# Nanobody substitutions against a DUF721 domain-containing protein

The target was a DUF721 domain-containing protein from Candidatus Curtissbacteria, possibly a single domain of it.

Target sequence: MFTRIGSILKTTPGGRRNSGSFLALQVRQAAKGILDKILNDYPEDFAKKVKVKTFKGGVLTVVAPQLMSAELHMRSSGLKKDINKVLGNKLVNGIRFKSS

Starting nanobody, numbered sequentially along the chain: QVQLQESGGGLVQAGGSLRLSCKASGITVSRQLVTWYRQAPGKERELVALILRSGLALTVDSVKGRFTISRDNVQNTVYLEMNNLKPEDTAVYYCNARRNRYGPSYWGQGTQVTVSS

A model of the two together, with the target as the first chain:
């Protein structure tokens, strides 16, 4: 049995329609939580350079050190799946990695 | 008592090679995130290579293709193989070990690498 995070988000105080900025914040927070699990295996002065930058048009942008590019790209499908699972909806369609 | 002991440094001509060792006691290197750092005089300590608990090895761009990090679980030792050395590689090299991002961190005393032109 799985509890969808999306149903929890629908009960957020305020009762507002999902706007682009509210949705983007929720997606970015979910992404940060999922990324933190991967980053647990990296040094702190390295892990702290990984930042969830934006979510726009279904594409999540993550800034990371250049040397992490191959590993993050390899994990991108799994990251997308895990983020969408936390959100309870298929909101993330792609992840773009930029060098920091 | 946890100890990390670096060795293998020295003076070498540009284009030469060195193999640094980080021998651990009191911890098992295969259960650690192990990182090589270097610090040149008057500069901040900088990461050069790391090996994850999974065994995945990563290097920074400035040493990619020249430096290789590896692990020997039997000897409980992590190596930094440095090839085609340049004067700018001159520094004290330190190994660091920790179980994860937030766990206790252990440092060696460092080993001097000097690359002459």
């Amino acid at each position: 049995m799985f509890t969808r995070i999306g149903s929890i988000l629908k009960t957020t105080p305020g009762g507002r329609r999902n706007s682009g900025s509210f949705l983007a914040l929720q997606v970015r927070q979910a992404a940060k939580g999922i990324l933190d699990k991967i980053l647990n295996d990296y040094p702190e002065d390295f892990a702290k350079k990984v930042k969830v930058k934006t979510f726009k048009g279904g594409v999540l942008t993550v800034v990371a050190p250049q040397l992490m590019s191959a590993e993050l790209h390899m994990r991108s499908s799994g990251l997308k799946k895990d983020i969408n699972k936390v959100l309870g909806n298929k909101l993330v369609n792609g992840i773009r990695f930029k060098s920091s | 008592q946890v100890q990390l002991q670096e060795s293998g440094g020295g003076l070498v001509q540009a284009g030469g090679s060195l193999r640094l060792s980080c021998k651990a006691s009191g911890i098992t290197v295969s259960r650690q995130l192990v990182t090589w750092y270097r610090q040149a005089p008057g500069k901040e300590r900088e990461l050069v290579a790391l090996i994850l608990r999974s065994g995945l090895a990563l290097t920074v761009d400035s040493v990619k293709g020249r430096f290789t990090i590896s692990r020997d679980n039997v000897q409980n030792t992590v190596y930094l193989e440095m090839n085609n050395l340049k004067p700018e590689d001159t520094a004290v090299y330190y190994c660091n070990a920790r179980r994860n991002r937030y766990g206790p961190s252990y440092w060696g005393q460092g080993t001097q690498v000097t690359v002459s032109s």

Every structure and binding outcome here was computed, and none was measured.

## Across the CDR loops

The first variant combined T35L in CDR1 with R101F in CDR3. The starting nanobody, which served as the template, had no reliable pose, so neither old residue had known contacts. With these substitutions, predicted binding was poorer. The variant could not be placed reliably either, leaving the cause open.

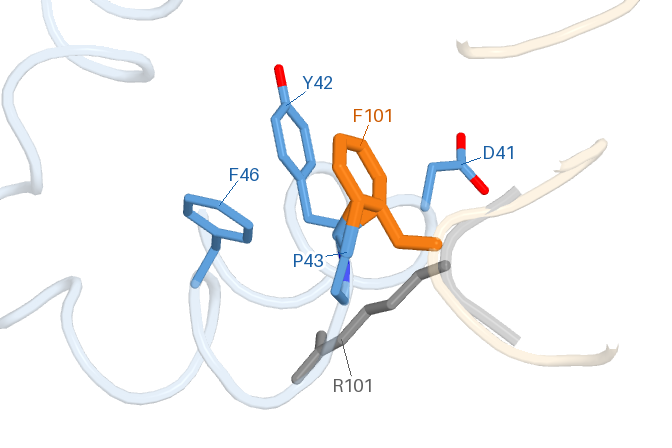
R101F near target D41, Y42, P43 and F46, with the old binder laid onto the new pose (old side chain gray, new orange, target residues blue). Each close-up shows one of several predicted models, with close polar atoms joined by dashes; only those that persist from model to model count as bonds in the text.

L33I in CDR1 and L56F in CDR2 replaced two leucines with no established partners. Modelled engagement remained about steady, and the template stayed. Both positions were still hydrophobic, but the pose was too uncertain to interpret.

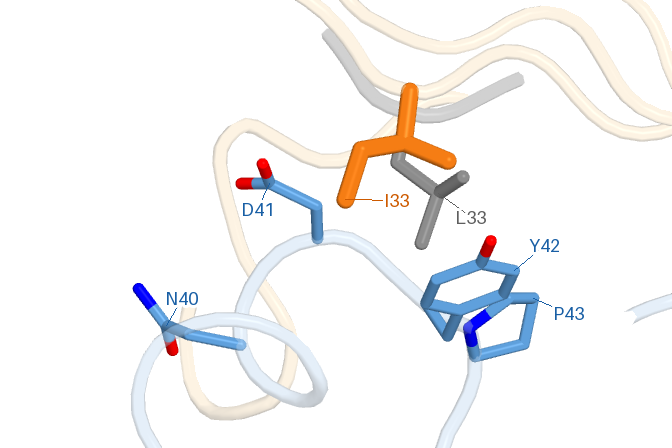
L33I beside target N40, D41, Y42 and P43.

Next came L52I in CDR2 with Y102R in CDR3, again at positions without assignable contacts. The pair left the binder about equally potent in prediction and was not kept. Neither the branched side chain nor the added charge produced a dependable pose.

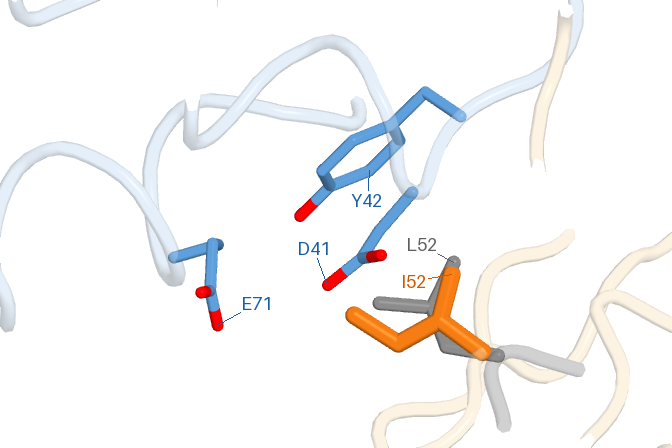
L52I with target D41, Y42 and E71.

L52F changed the same unplaced CDR2 leucine on its own. Binding was predicted to be poorer. The ring may have been too bulky, although no trustworthy contacts were available to confirm that.

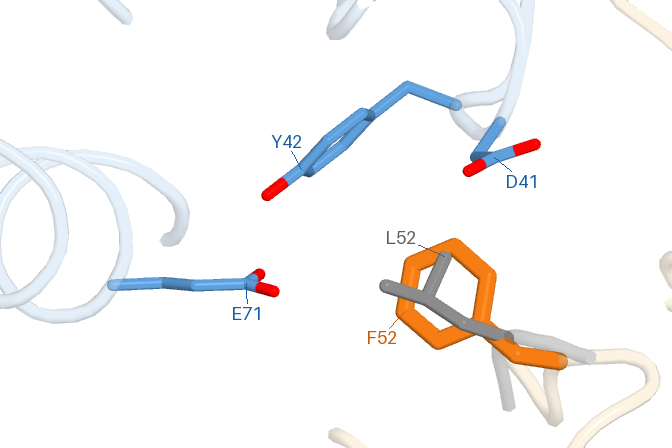
L52F with target D41, Y42 and E71.

L33W put the largest aromatic side chain in place of the CDR1 leucine, whose partners were still unknown. Computed engagement faded. Crowding was a possible cause, but the pose remained unresolved.

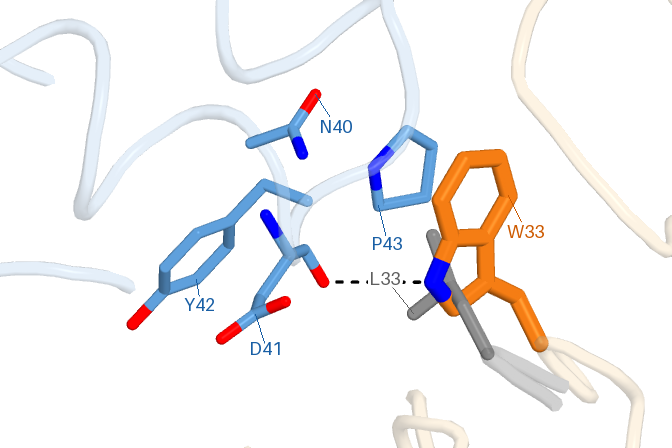
L33W beside target N40, D41, Y42 and P43.

## CDR3 and the neighbouring loops

R101Y exchanged the CDR3 arginine, as yet without defined contacts, for tyrosine. This rendered the binder less potent in prediction. No convincing pose emerged, but the lone substitution suggested that arginine's charge or flexible reach mattered.

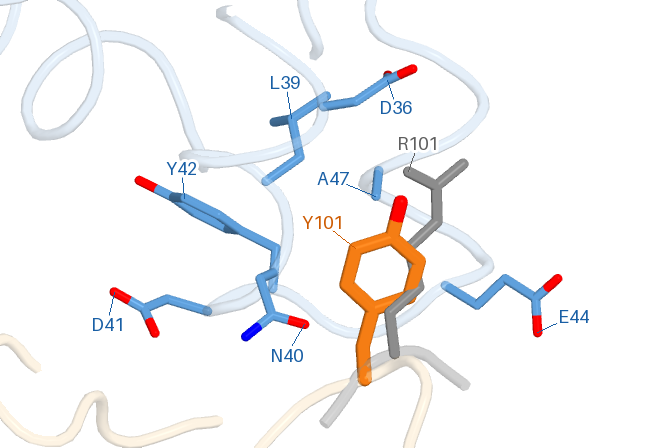
R101Y near target D36, N40, E44 and A47.

Y102F removed only the hydroxyl from the adjacent tyrosine, which also had no assignable partners. Predicted binding was better, and this variant became the template. The complex now had a credible pose, with F102 grazing target N40 and E44. Such light contact did not explain the gain, though losing the hydroxyl may have helped the loop settle.

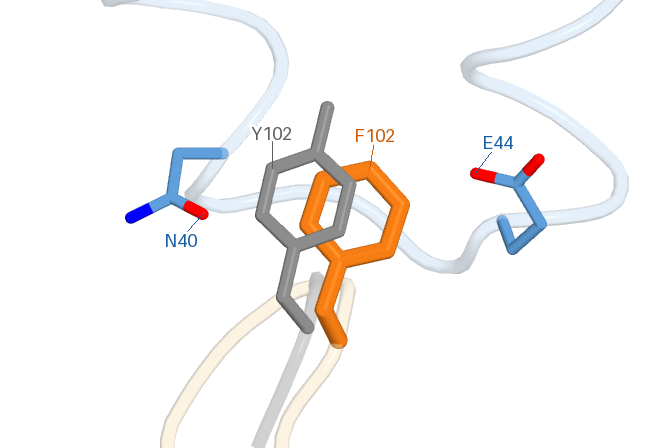
Y102F with target N40 and E44.

L52I and R101F were then combined. In the new template, L52 rested against target Y42. R101 packed against target N40, E44 and A47, made a backbone-to-backbone hydrogen bond with N40, and formed a salt bridge with E44. Modelled engagement fell sharply, and the pose became unreliable. Phenylalanine cannot pair with a carboxylate, so the lost salt bridge was a likely cause, although I52 may have contributed.

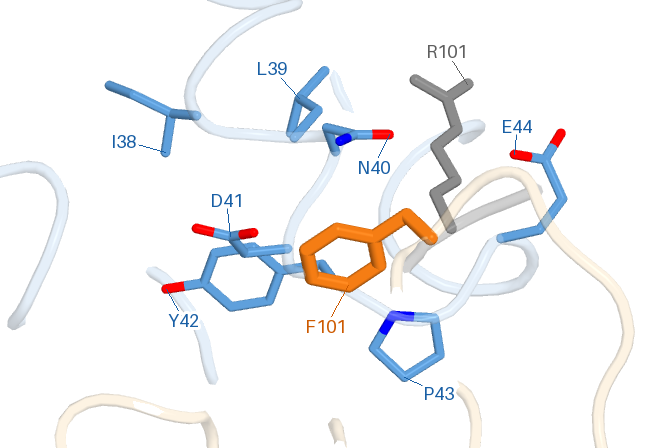
R101F near target N40, Y42, P43 and E44, with the variant laid onto the earlier design's pose.

T35I altered a CDR1 threonine that only brushed target P43. The binder was predicted to be about equally potent, so threonine stayed. I35 did pack against the proline, but the extra nonpolar contact apparently added little.

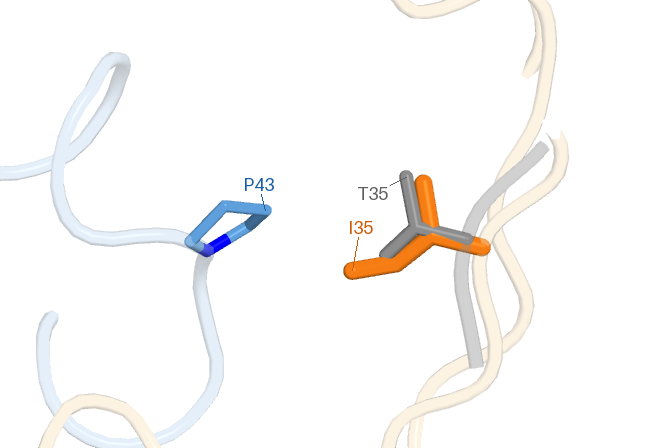
T35I beside target P43.

L33F came with R101S. L33 had lain against target Y42 and P43, while R101 held its contacts with target N40, E44 and A47. Predicted binding was poorer, and the pose was no longer dependable. Serine lacks arginine's reach and charge, and phenylalanine may have crowded the target's loop, but the two effects could not be separated.

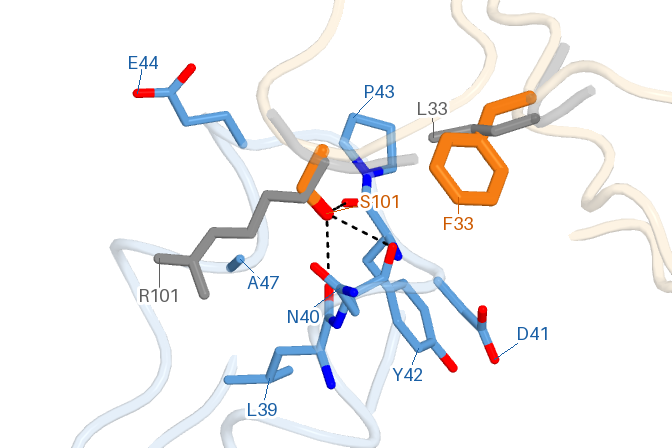
R101S and L33F near target N40, Y42, P43, E44 and A47.

R53N in CDR2 was paired with F102S. Both old residues made only glancing contact, R53 with target D41 and F102 with target N40 and E44. Computed engagement dropped steeply, leaving no reliable placement. The contacts hardly accounted for so large a loss, which may have reflected weaker attraction to an acidic surface, a less ordered CDR3, or both.

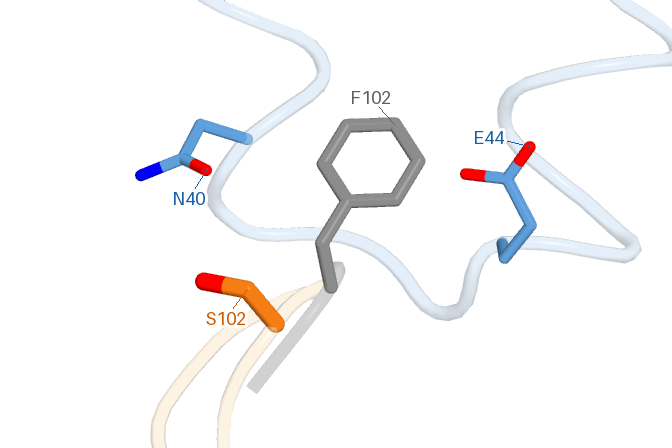
F102S with target N40 and E44.

N100Y and R101L changed adjacent CDR3 residues that both packed against target N40, with R101 also bridging to target E44. Together they rendered the binder far less potent in prediction, and its position became uncertain. Leucine could not supply the salt bridge, and tyrosine may have been too large beside N40. Neither was tested alone.

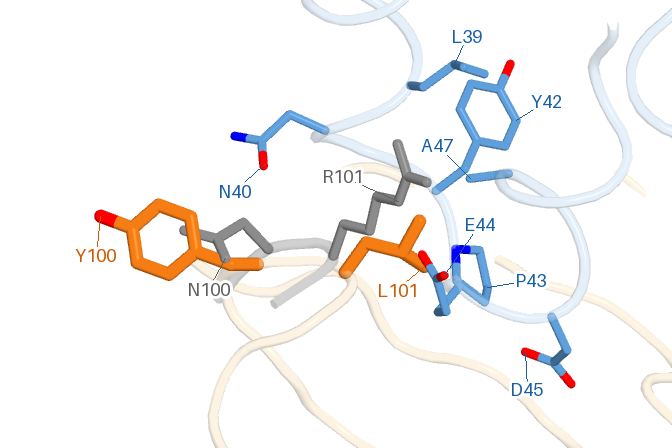
R101L and N100Y near target L39, N40, E44 and A47, with the variant laid onto the earlier design's pose.

F102K put a positive charge where the phenylalanine skimmed target N40 and E44. Binding was predicted to be poorer, and the pose lost its definition. A nearby glutamate was evidently not enough to favor lysine, perhaps because the ring helped shape the loop.

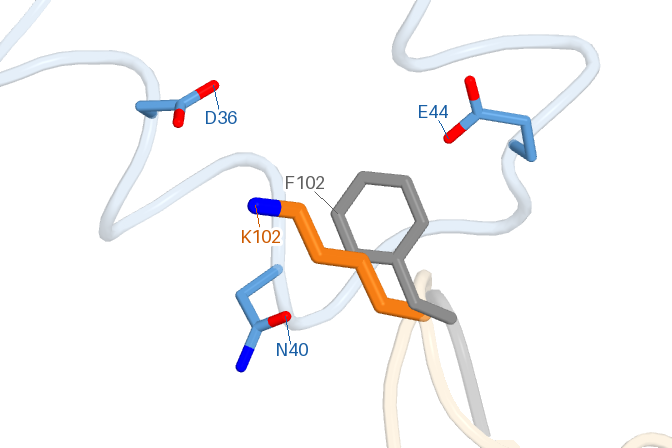
F102K with target D36, N40 and E44.

V34T in CDR1 and R98Q in CDR3 replaced residues with no consistent target contact. Modelled engagement intensified, and both were carried into the template. T34 still had no steady partner, while Q98 lightly touched target P43. The contacts explained little, so the benefit may have been indirect and could not be assigned to either substitution.

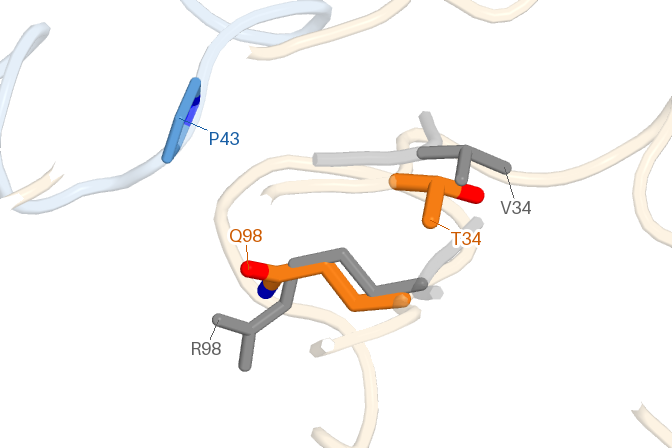
R98Q and V34T with target P43.

## The CDR2 side and CDR3

L52Q introduced an amide where leucine packed against target Y42. It rendered the binder more potent in prediction and joined the template. Q52 packed against target D41 and hydrogen-bonded to its backbone. That bond probably accounted for the gain, since the leucine, isoleucine and phenylalanine side chains tried here could not make it.

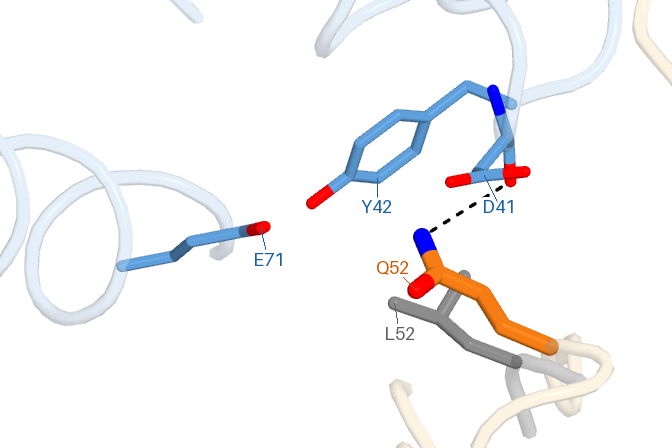
L52Q with target D41, Y42 and E71.

L58V and T59Y followed in CDR2. L58 had packed against target Y42 and L67, and T59 had just reached L67. Predicted binding was better, and both were kept. V58 retained the same partners, and Y59 still only grazed L67. The contacts did not explain the improvement, and neither substitution could be credited alone.

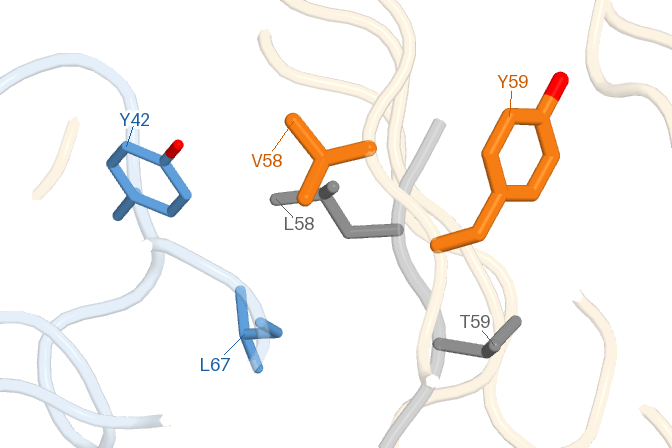
L58V and T59Y beside target Y42 and L67.

Y59S was combined with R101W. Y59 sat at the edge of target L67, while R101 still engaged target N40, E44 and A47. Computed engagement weakened greatly, no reliable pose remained, and the template stayed. Losing the E44 salt bridge was again the likeliest reason, although removing the tyrosine may have added to the cost.

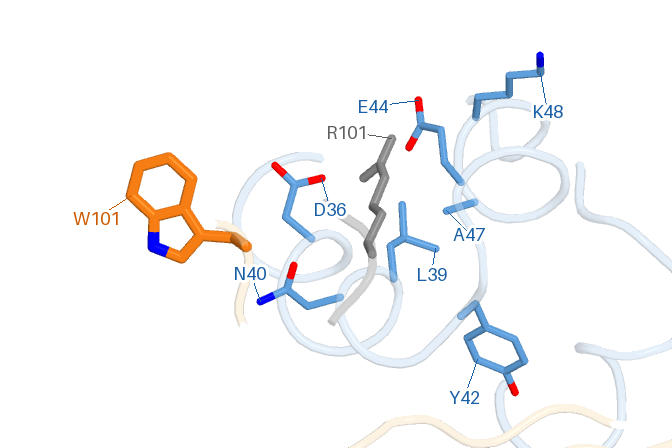
R101W near target N40, E44, A47 and K48, with the variant laid onto the earlier design's pose.

## What the target wants from a binder

The best design carried V34T, L52Q, L58V, T59Y, R98Q and Y102F. It had a confidently modelled interface and was predicted to bind far better than the starting nanobody.

Its sequence: QVQLQESGGGLVQAGGSLRLSCKASGITVSRQLTTWYRQAPGKERELVALIQRSGLAVYVDSVKGRFTISRDNVQNTVYLEMNNLKPEDTAVYYCNAQRNRFGPSYWGQGTQVTVSS

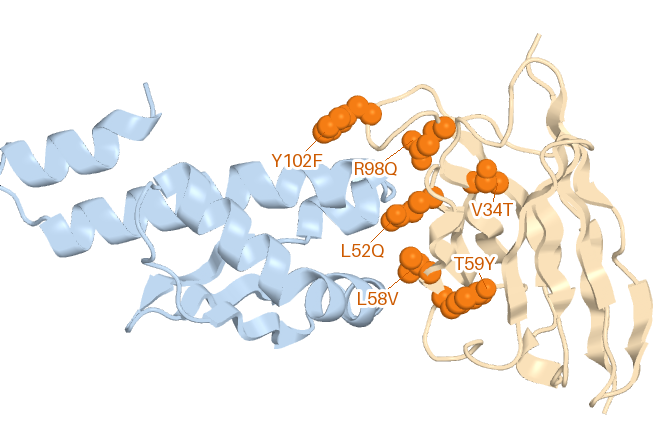
The whole final complex, with the target pale blue, the binder pale orange and the side chains that differ from the start as orange spheres.

The predictions favored a hydrophobic patch over the target's Y42–P43 loop, flanked by polar contacts. Binder L33 and L50 covered those two residues, and V58 lay against target Y42 and L67. Framework L47 met target F46, and binder L56 packed against target E71. Aliphatic side chains suited this patch, though positions 47 and 50 were never varied.

On one flank, the models favored arginine at binder position 101, pairing with target E44 while its backbone bonded to N40. Binder N100 also packed against that asparagine. On the other flank, they favored glutamine at binder position 52, which in the best design hydrogen-bonded to both the target's D41 backbone and E71. Beside it, binder R53 formed a salt bridge with D41. At binder position 102, phenylalanine was preferred to tyrosine or lysine despite its marginal contact.

The predictions argued most consistently against replacing binder R101. Every variant that did so fared worse, although only R101Y tested this alone. They also disfavored aromatic rings at binder positions 33 and 52, and gave no clear reward for extra packing on target P43 from binder position 35.